# Changing a minibinder against a winged helix-turn-helix protein

The target is a winged helix-turn-helix DNA-binding protein from Halobacteria.

Target sequence: MRQRADWMSYPADDTILELLRDYGNLTPSAIESLGGPSKSWAQNRLPVLARYGMVGRIHRGLYYISTLGVGYLDEHVDATELSERDEPLGPEDRPEFVYVTDNDE

Starting binder sequence: MRRHGRRIRFKEITLPEDATEDELLDALEELGIFRLVARKEGADAIYILRLGNRILFEYYDGIVHLKDRSILRKVEDFFSNTEIIIE

Here is the predicted structure of the unmutated complex.
């Protein structure tokens, strides 16, 4: 069982994190299009998740899931032990991706 | 549009040559969403992004075929988990 904190919204936060894990970087509009919370609700929840380090932001509205976010979903991280970050996770904190070039294919 | 008995979702966005970065990001978000919805529906997807007369990339067969390397980072951000071939 996941260990939710009082600052979290159930089931919206879990659904947002699951979609980010399963589909990659998403905006609130993409979350809604994939069957998650509405655009406006996701817009309200993503900054809260970011303040507690579960997601990071790349561009205005585009988010990725952090190691803490995955750890929460996988029951390795207790959300009640998280505190607000002094500095939010940024584009440089996301996992590096792999290029595929013409010569590799 | 229909090919081999499956749905094909086609989308083409043409930005003006003087498009702003925000307009480019909005186009990438739109195409990213269309890609994800097509994948969820089991549809084939074909997308083209142009800047004026120039093709920036084409998306088909689940792969981004990038023709303009200047937007590579932005494409990677909005098409995460997608294979990109630089042409």
């Amino acid at each position: 069982m996941r260990q939710r904190a009082d600052w979290m919204s159930y089931p919206a936060d879990d659904t947002i994190l699951e979609l980010l894990r399963d589909y990659g970087n998403l905006t609130p509009s993409a979350i809604e299009s994939l069957g998650g919370p509405s655009k406006s609700w996701a817009q309200n929840r993503l900054p809260v998740l970011a303040r507690y380090g579960m997601v990071g932001r790349i561009h205005r509205g585009l988010y990725y899931i952090s190691t803490l976010g995955v750890g929460y979903l996988d029951e390795h991280v207790d959300a009640t032990e998280l505190s607000e970050r002094d500095e939010p996770l940024g584009p440089e904190d996301r996992p590096e991706f792999v290029y595929v070039t013409d010569n590799d294919e | 549009m229909r090919r081999h008995g499956r749905r094909i979702r086609f989308k083409e966005i043409t930005l003006p040559e003087d498009a702003t970065e925000d307009e480019l990001l909005d186009a990438l978000e739109e195409l990213g969403i269309f890609r994800l919805v097509a994948r969820k529906e089991g549809a084939d997807a074909i997308y083209i992004l142009r800047l004026g007369n120039r093709i920036l990339f084409e998306y088909y067969d689940g792969i981004v075929h990038l023709k303009d390397r200047s937007i590579l980072r932005k494409v990677e951000d909005f098409f995460s988990n997608t294979e990109i071939i630089i042409e």

Every structure and binding outcome described here is a computational prediction rather than a measurement.

## Variant 1

What does K40I/R73P/F78H, spanning binder helices 1 and 2, do?

Result: It scores far below the starting sequence, which remains the parent. Binder I40 still touches target L34 but cannot keep lysine's hydrogen bond to its backbone. H78 retains the contacts with target H59 and L62, while binder D77 loses H59. Proline may also distort helix 2, though the three effects cannot be separated.

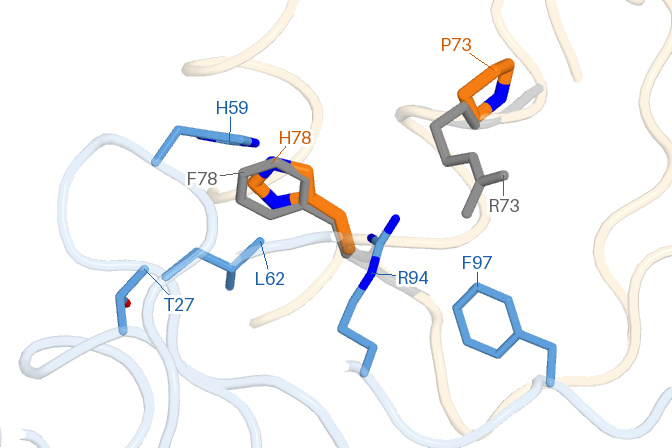
F78H and R73P near target H59, L62 and R94, with old side chains gray, new ones orange and target residues blue. These views use one predicted model apiece and draw its polar contacts as dashes; some don't hold up in repeat predictions, and the text doesn't count them.

## Variant 2

How does E76M, in helix 2, fare?

Result: It is expected to help and joins the parent sequence. The glutamate has no stable partner, whereas methionine lies against target V98 and V100, suggesting that this patch suits an uncharged chain. The binder also shifts: its R69 pairs with target D102, R73 meets target R94, and I84 forms a backbone hydrogen bond with target Y99.

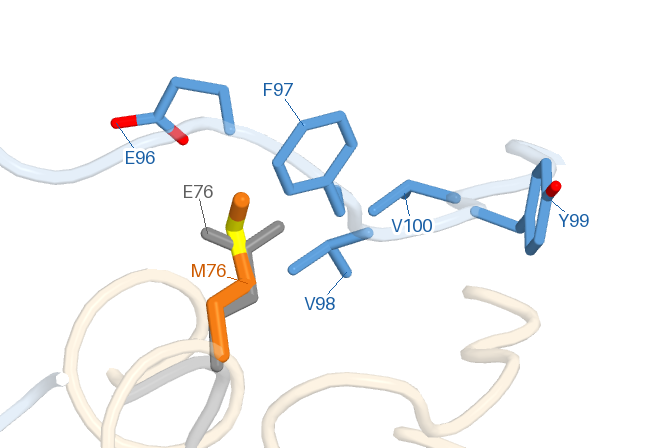
E76M beside target F97, V98 and V100.

## Variant 3

What follows from D77I/E83D, in helix 2 and the next loop?

Result: The variant ranks far lower than the parent sequence. Binder D77 normally contacts target N25 and I58, hydrogen-bonds to H59 and forms a salt bridge with R94, while binder E83 touches target Y99. The variant cannot be placed reliably, so losing the aspartate's polar bonds is only a plausible cause.

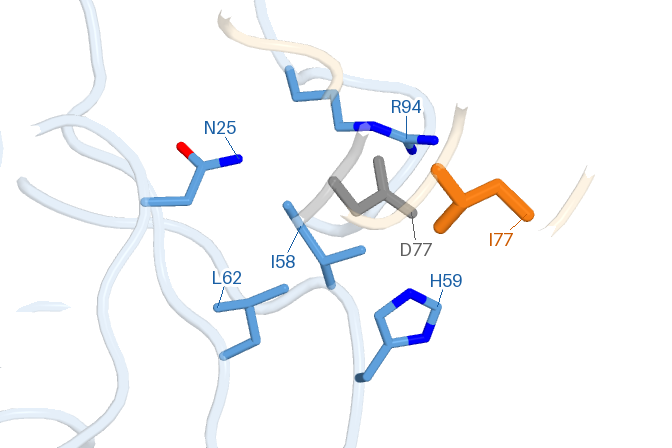
D77I overlaid on the parent's pose, near target N25, H59 and R94.

## Variant 4

What happens with K40F/L72F, which adds a phenylalanine to each helix?

Result: The pair is computed to be strongly unfavorable. Binder F40 gives up the hydrogen bond to target L34 and only grazes Y23. F72 settles against target V100 while binder M76 loses that contact, so the ring may compete with methionine for the same surface.

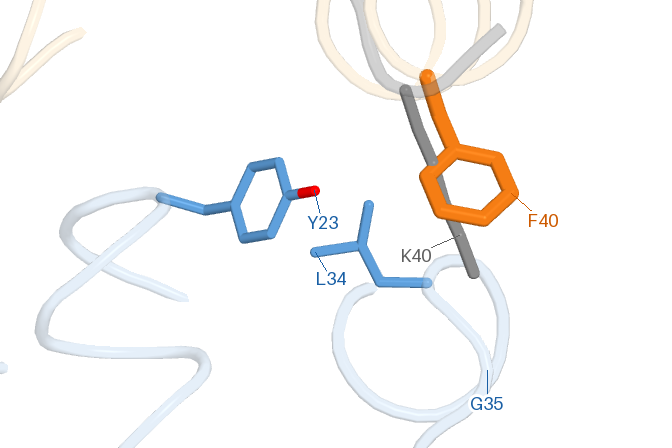
K40F beside target Y23, L34 and G35.

## Variant 5

Does M76Q, in helix 2, alter the prediction?

Result: It scores about level with the parent sequence, and M76 stays. Glutamine keeps contact with target V98 but not V100. A polar, uncharged chain of similar length appears to be tolerated here.

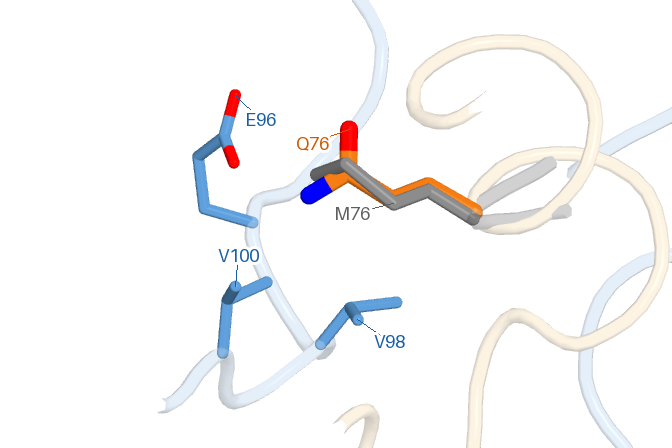
M76Q with target E96, V98 and V100.

## Variant 6

How does D77E/N81M/I86L, running from helix 2 to strand 5, compare?

Result: This is a much poorer predicted binder. The pose moves, and E77 replaces the aspartate's network with just a backbone hydrogen bond to target R94. Binder M81 gains target D22 and G24, while L86 keeps its strand pairing but loses target V100. Even chemically conservative changes can accompany a rearranged interface.

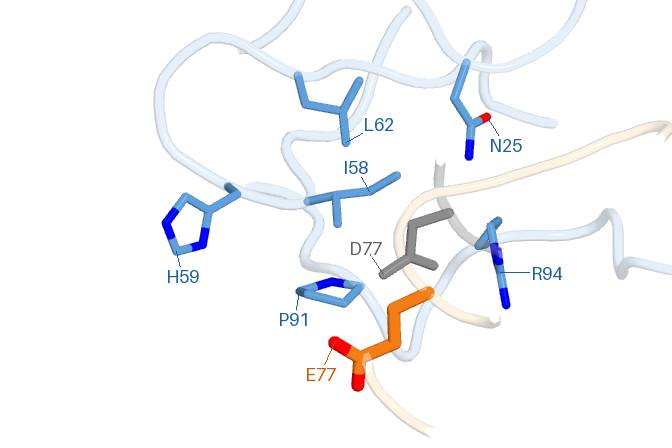
D77E among target N25, H59, P91 and R94.

## Variant 7

What about I48V/D77E/I86V, with valines in strands 2 and 5?

Result: It ranks far below the parent sequence. Binder position 48 makes no lasting target contact either way. E77 keeps target N25, I58 and R94 but loses H59, and the smaller V86 no longer reaches target V100. Preserving charge and hydrophobic character seems insufficient when side-chain lengths change.

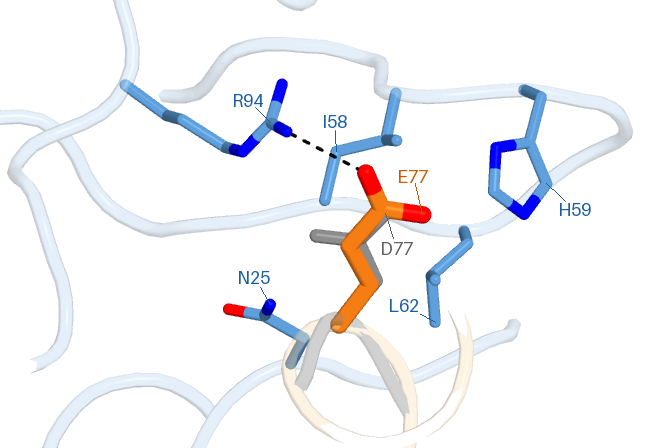
D77E with target N25, I58, H59 and R94.

## Variant 8

What is the effect of E29D/M76R, one change in each helix?

Result: The combination is expected to hurt. Binder D29 preserves the hydrogen bond and packing with target T27. R76, however, leaves target V98 and V100, and binder R73 loses contact with target R94. The contacts point toward a charged arginine being ill suited to the valine patch.

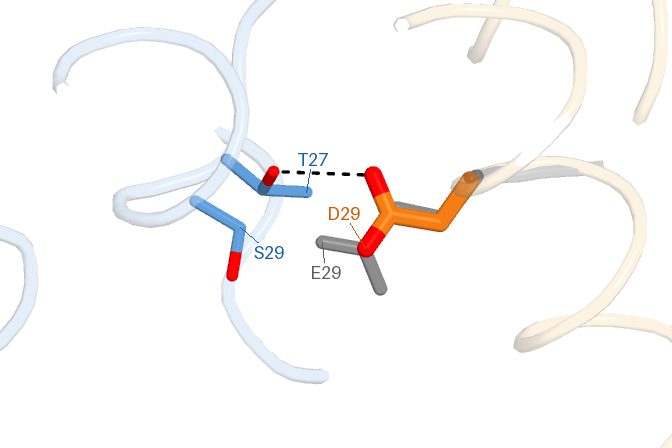
E29D beside target T27 and S29.

## Variant 9

Where does D22R/F78L, in helices 1 and 2, rank?

Result: It ranks far lower, with no dependable placement on the target. In the parent, binder D22 pairs with target R60, and F78 rests against target H59 and L62. Reversing the charge and removing the aromatic ring could each contribute.

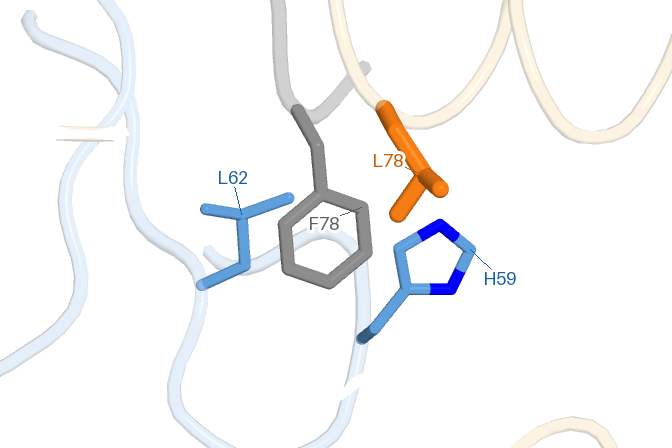
F78L overlaid on the parent's pose, beside target H59 and L62.

## Variant 10

How does the binder respond to E29Q/F78I, also in the two helices?

Result: The variant is computed to be highly unfavorable. Binder Q29 touches target T27 and A30 but lacks the hydrogen bond to T27. I78 loses target H59 and only brushes L62, suggesting that a branched chain substitutes poorly for a flat ring. Helix 1 also loses packing, along with the salt bridge from its D26 to target R60.

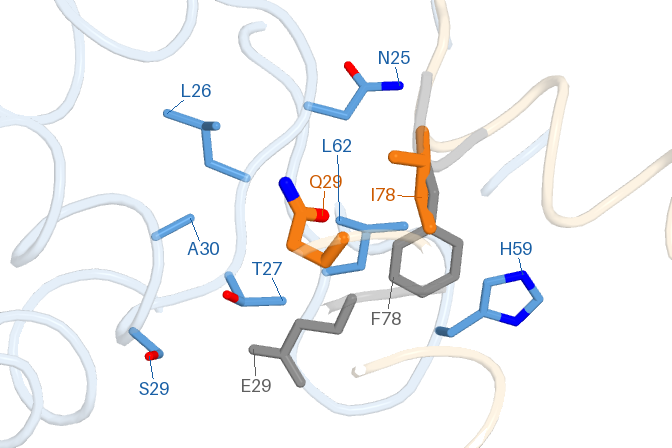
E29Q and F78I near target T27, A30, H59 and L62.

## Variant 11

What comes of P16S/G32S, in a loop and helix 1?

Result: It scores above the parent sequence, and both changes are carried forward. Neither position holds a target contact before or after, although binder M76 moves from target V98 to F97. The contacts do not explain the gain; an effect on the binder's own fold is possible.

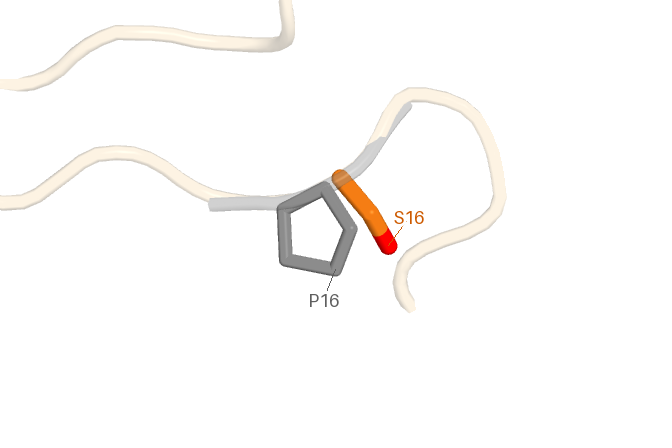
P16S, with no target residue close enough to draw.

## Variant 12

What does D77R/S80P, in helix 2 and the following loop, do?

Result: It is expected to hurt greatly, and the modelled pose is unreliable. Arginine puts a positive charge where binder D77 pairs with target R94. Proline restricts the loop and replaces S80, which hydrogen-bonds to the backbone of target N25. Either could disrupt this polar cluster.

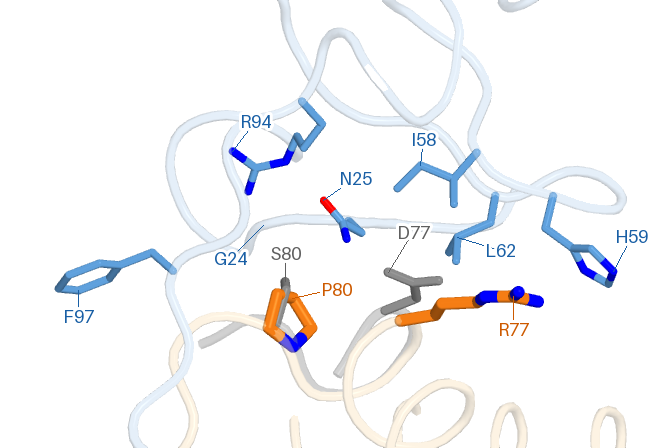
D77R and S80P near target N25, H59 and R94.

## Variant 13

How does D77W/S80Q fare at the same positions?

Result: It scores far below the parent sequence, and no trustworthy arrangement emerges. Tryptophan cannot reproduce the salt bridge to target R94, and both new side chains may be too large for the space around target N25.

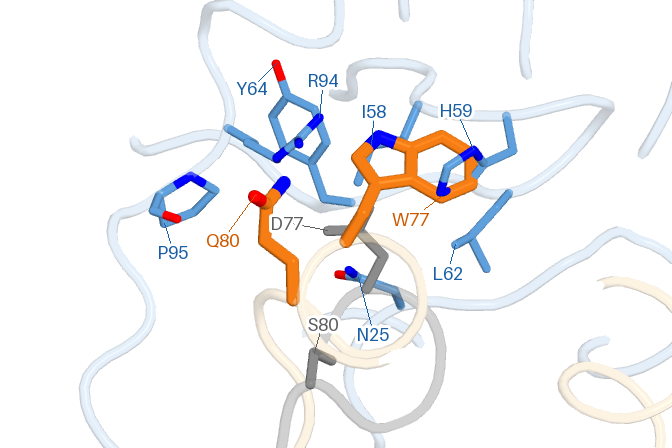
D77W and S80Q overlaid on the parent's pose, near target N25, I58 and R94.

## Variant 14

Does D22H, in binder helix 1, make a difference?

Result: The ranking is essentially unchanged, and the parent keeps D22. Histidine gives up the salt bridge to target R60 and only skims that residue. This bridge therefore seems dispensable, perhaps because binder D26 can also pair with R60.

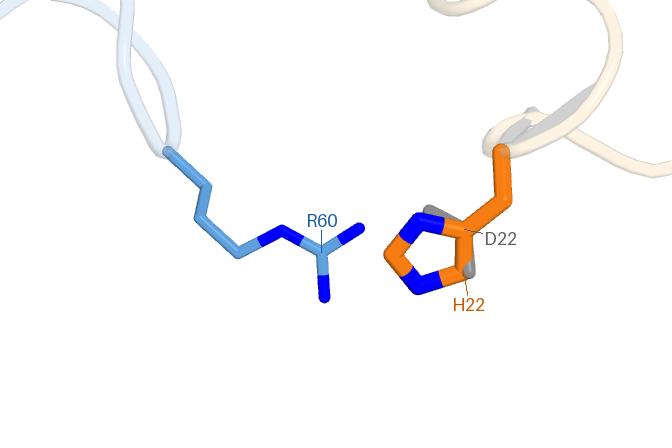
D22H beside target R60.

## Variant 15

What happens with L72P/D77V/I85M, in helix 2 and strand 5?

Result: The variant is a far poorer predicted binder. V77 retains only glancing contact with target N25 and I58, and binder positions 72 and 85 lose their marginal contacts. The pose shifts, with helix 1 losing packing against target Y23, S29 and A30. Both the missing carboxylate and a proline within a helix are plausible causes.

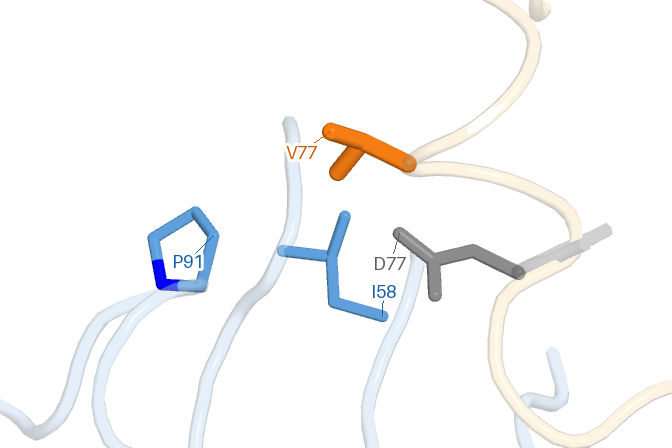
D77V near target I58 and P91, with the parent binder overlaid on the variant's pose.

## Variant 16

How does M76R, in helix 2, perform alone?

Result: It ranks lower than the parent sequence. Arginine touches target F97 and V98 but loses V100, and binder R73 loses contact with target R94. Since glutamine also loses V100 without a clear penalty, arginine's charge or bulk is the likelier problem.

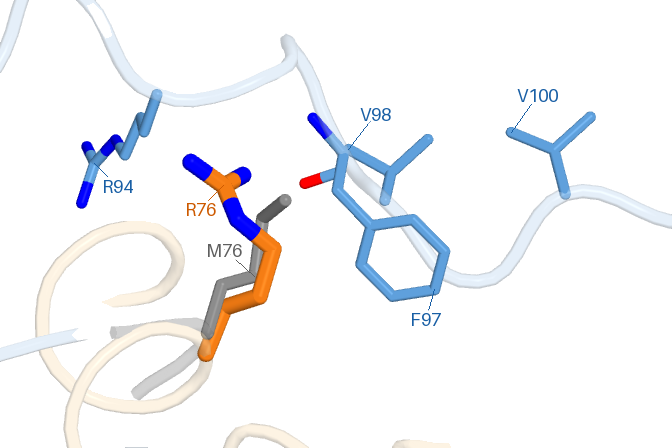
M76R among target R94, F97, V98 and V100.

## Variant 17

What follows from R9E/I55V/R73E, in strands 1 and 3 and helix 2?

Result: The set is computed to be favorable and becomes the parent sequence. Binder R73 sits against the like-charged target R94, whereas E73 forms a salt bridge with it. Positions 9 and 55 have no stable target partners. Turning repulsion into attraction is a reasonable explanation, although no variant isolates it.

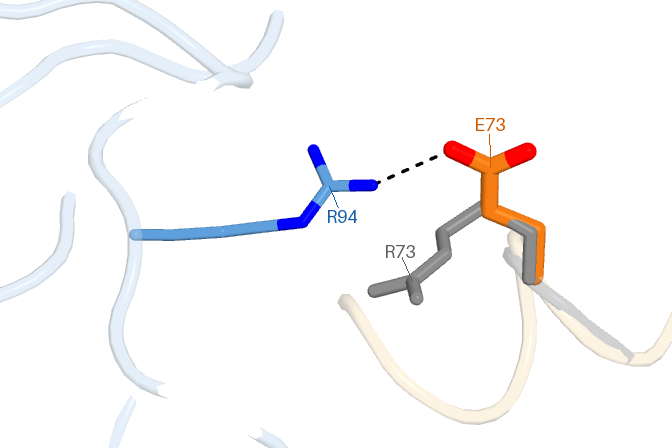
R73E beside target R94.

## Variant 18

How does S70E/K74F, in a loop and the adjoining helix 2, compare?

Result: It scores about the same and is not adopted. E70, like the serine, has no lasting target contact, and F74 adds only a light touch on target H59. The salt bridges from binder D22 to target R60 and binder E73 to target R94 disappear, so the contacts do not readily explain the tie.

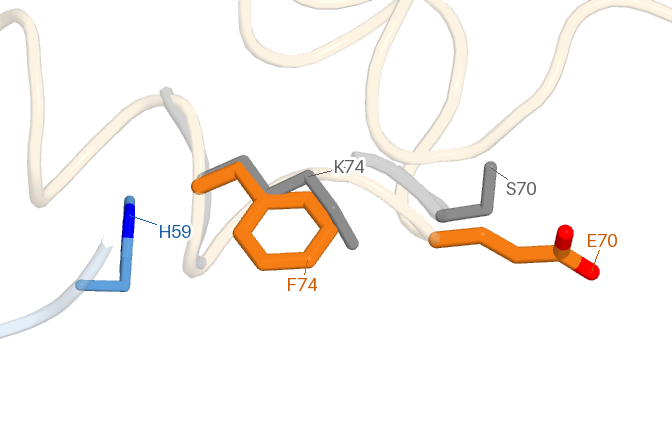
K74F and S70E, with target H59.

## What the predictions favor

The best design carries R9E/P16S/G32S/I55V/R73E/E76M. It ranks far above the starting sequence, and its interface is predicted with confidence.

Final binder sequence: MRRHGRRIEFKEITLSEDATEDELLDALEELSIFRLVARKEGADAIYILRLGNRVLFEYYDGIVHLKDRSILEKVMDFFSNTEIIIE

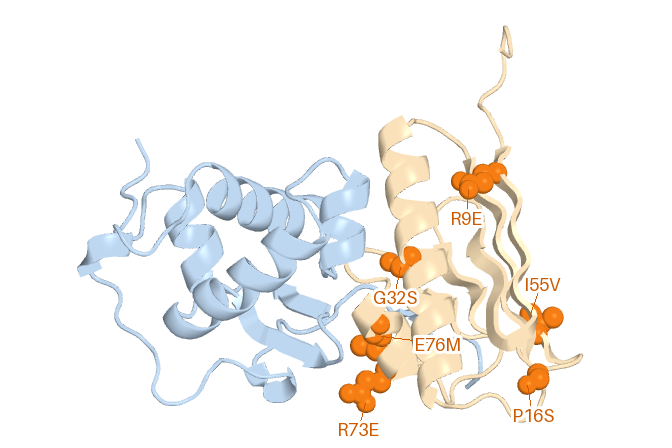
The whole final complex, with the target pale blue, the binder pale orange and side chains that differ from the start as orange spheres.

In binder helix 2, the predictions favor aspartate at 77, beside target N25, I58 and R94, and phenylalanine at 78, against target H59 and L62. Every variant replacing either ranks far lower, though always with other changes present. Position 76 suits an uncharged chain such as methionine near target F97 and V100, and an acidic residue at 73 complements target R94.

In helix 1, the favored design keeps hydrogen bonds from E29 to target T27 and from K40 to target L34. Between them, hydrophobic I33, L36 and V37 cover the target's helical surface. Binder D22 and D26 pair with target R60, although D22 tolerates histidine.

Elsewhere, the small binder S80 bonds to target N25, and binder R69 meets the acidic target D102, D104 and E105. In strand 5, I84 and I86 pair with the backbone of target Y99, T101 and N103 while their side chains cover V100.

The predictions argue against arginine at 76 and, less directly because the changes come in combinations, against proline in helix 2, hydrophobic replacements for K40 and reshaping I86.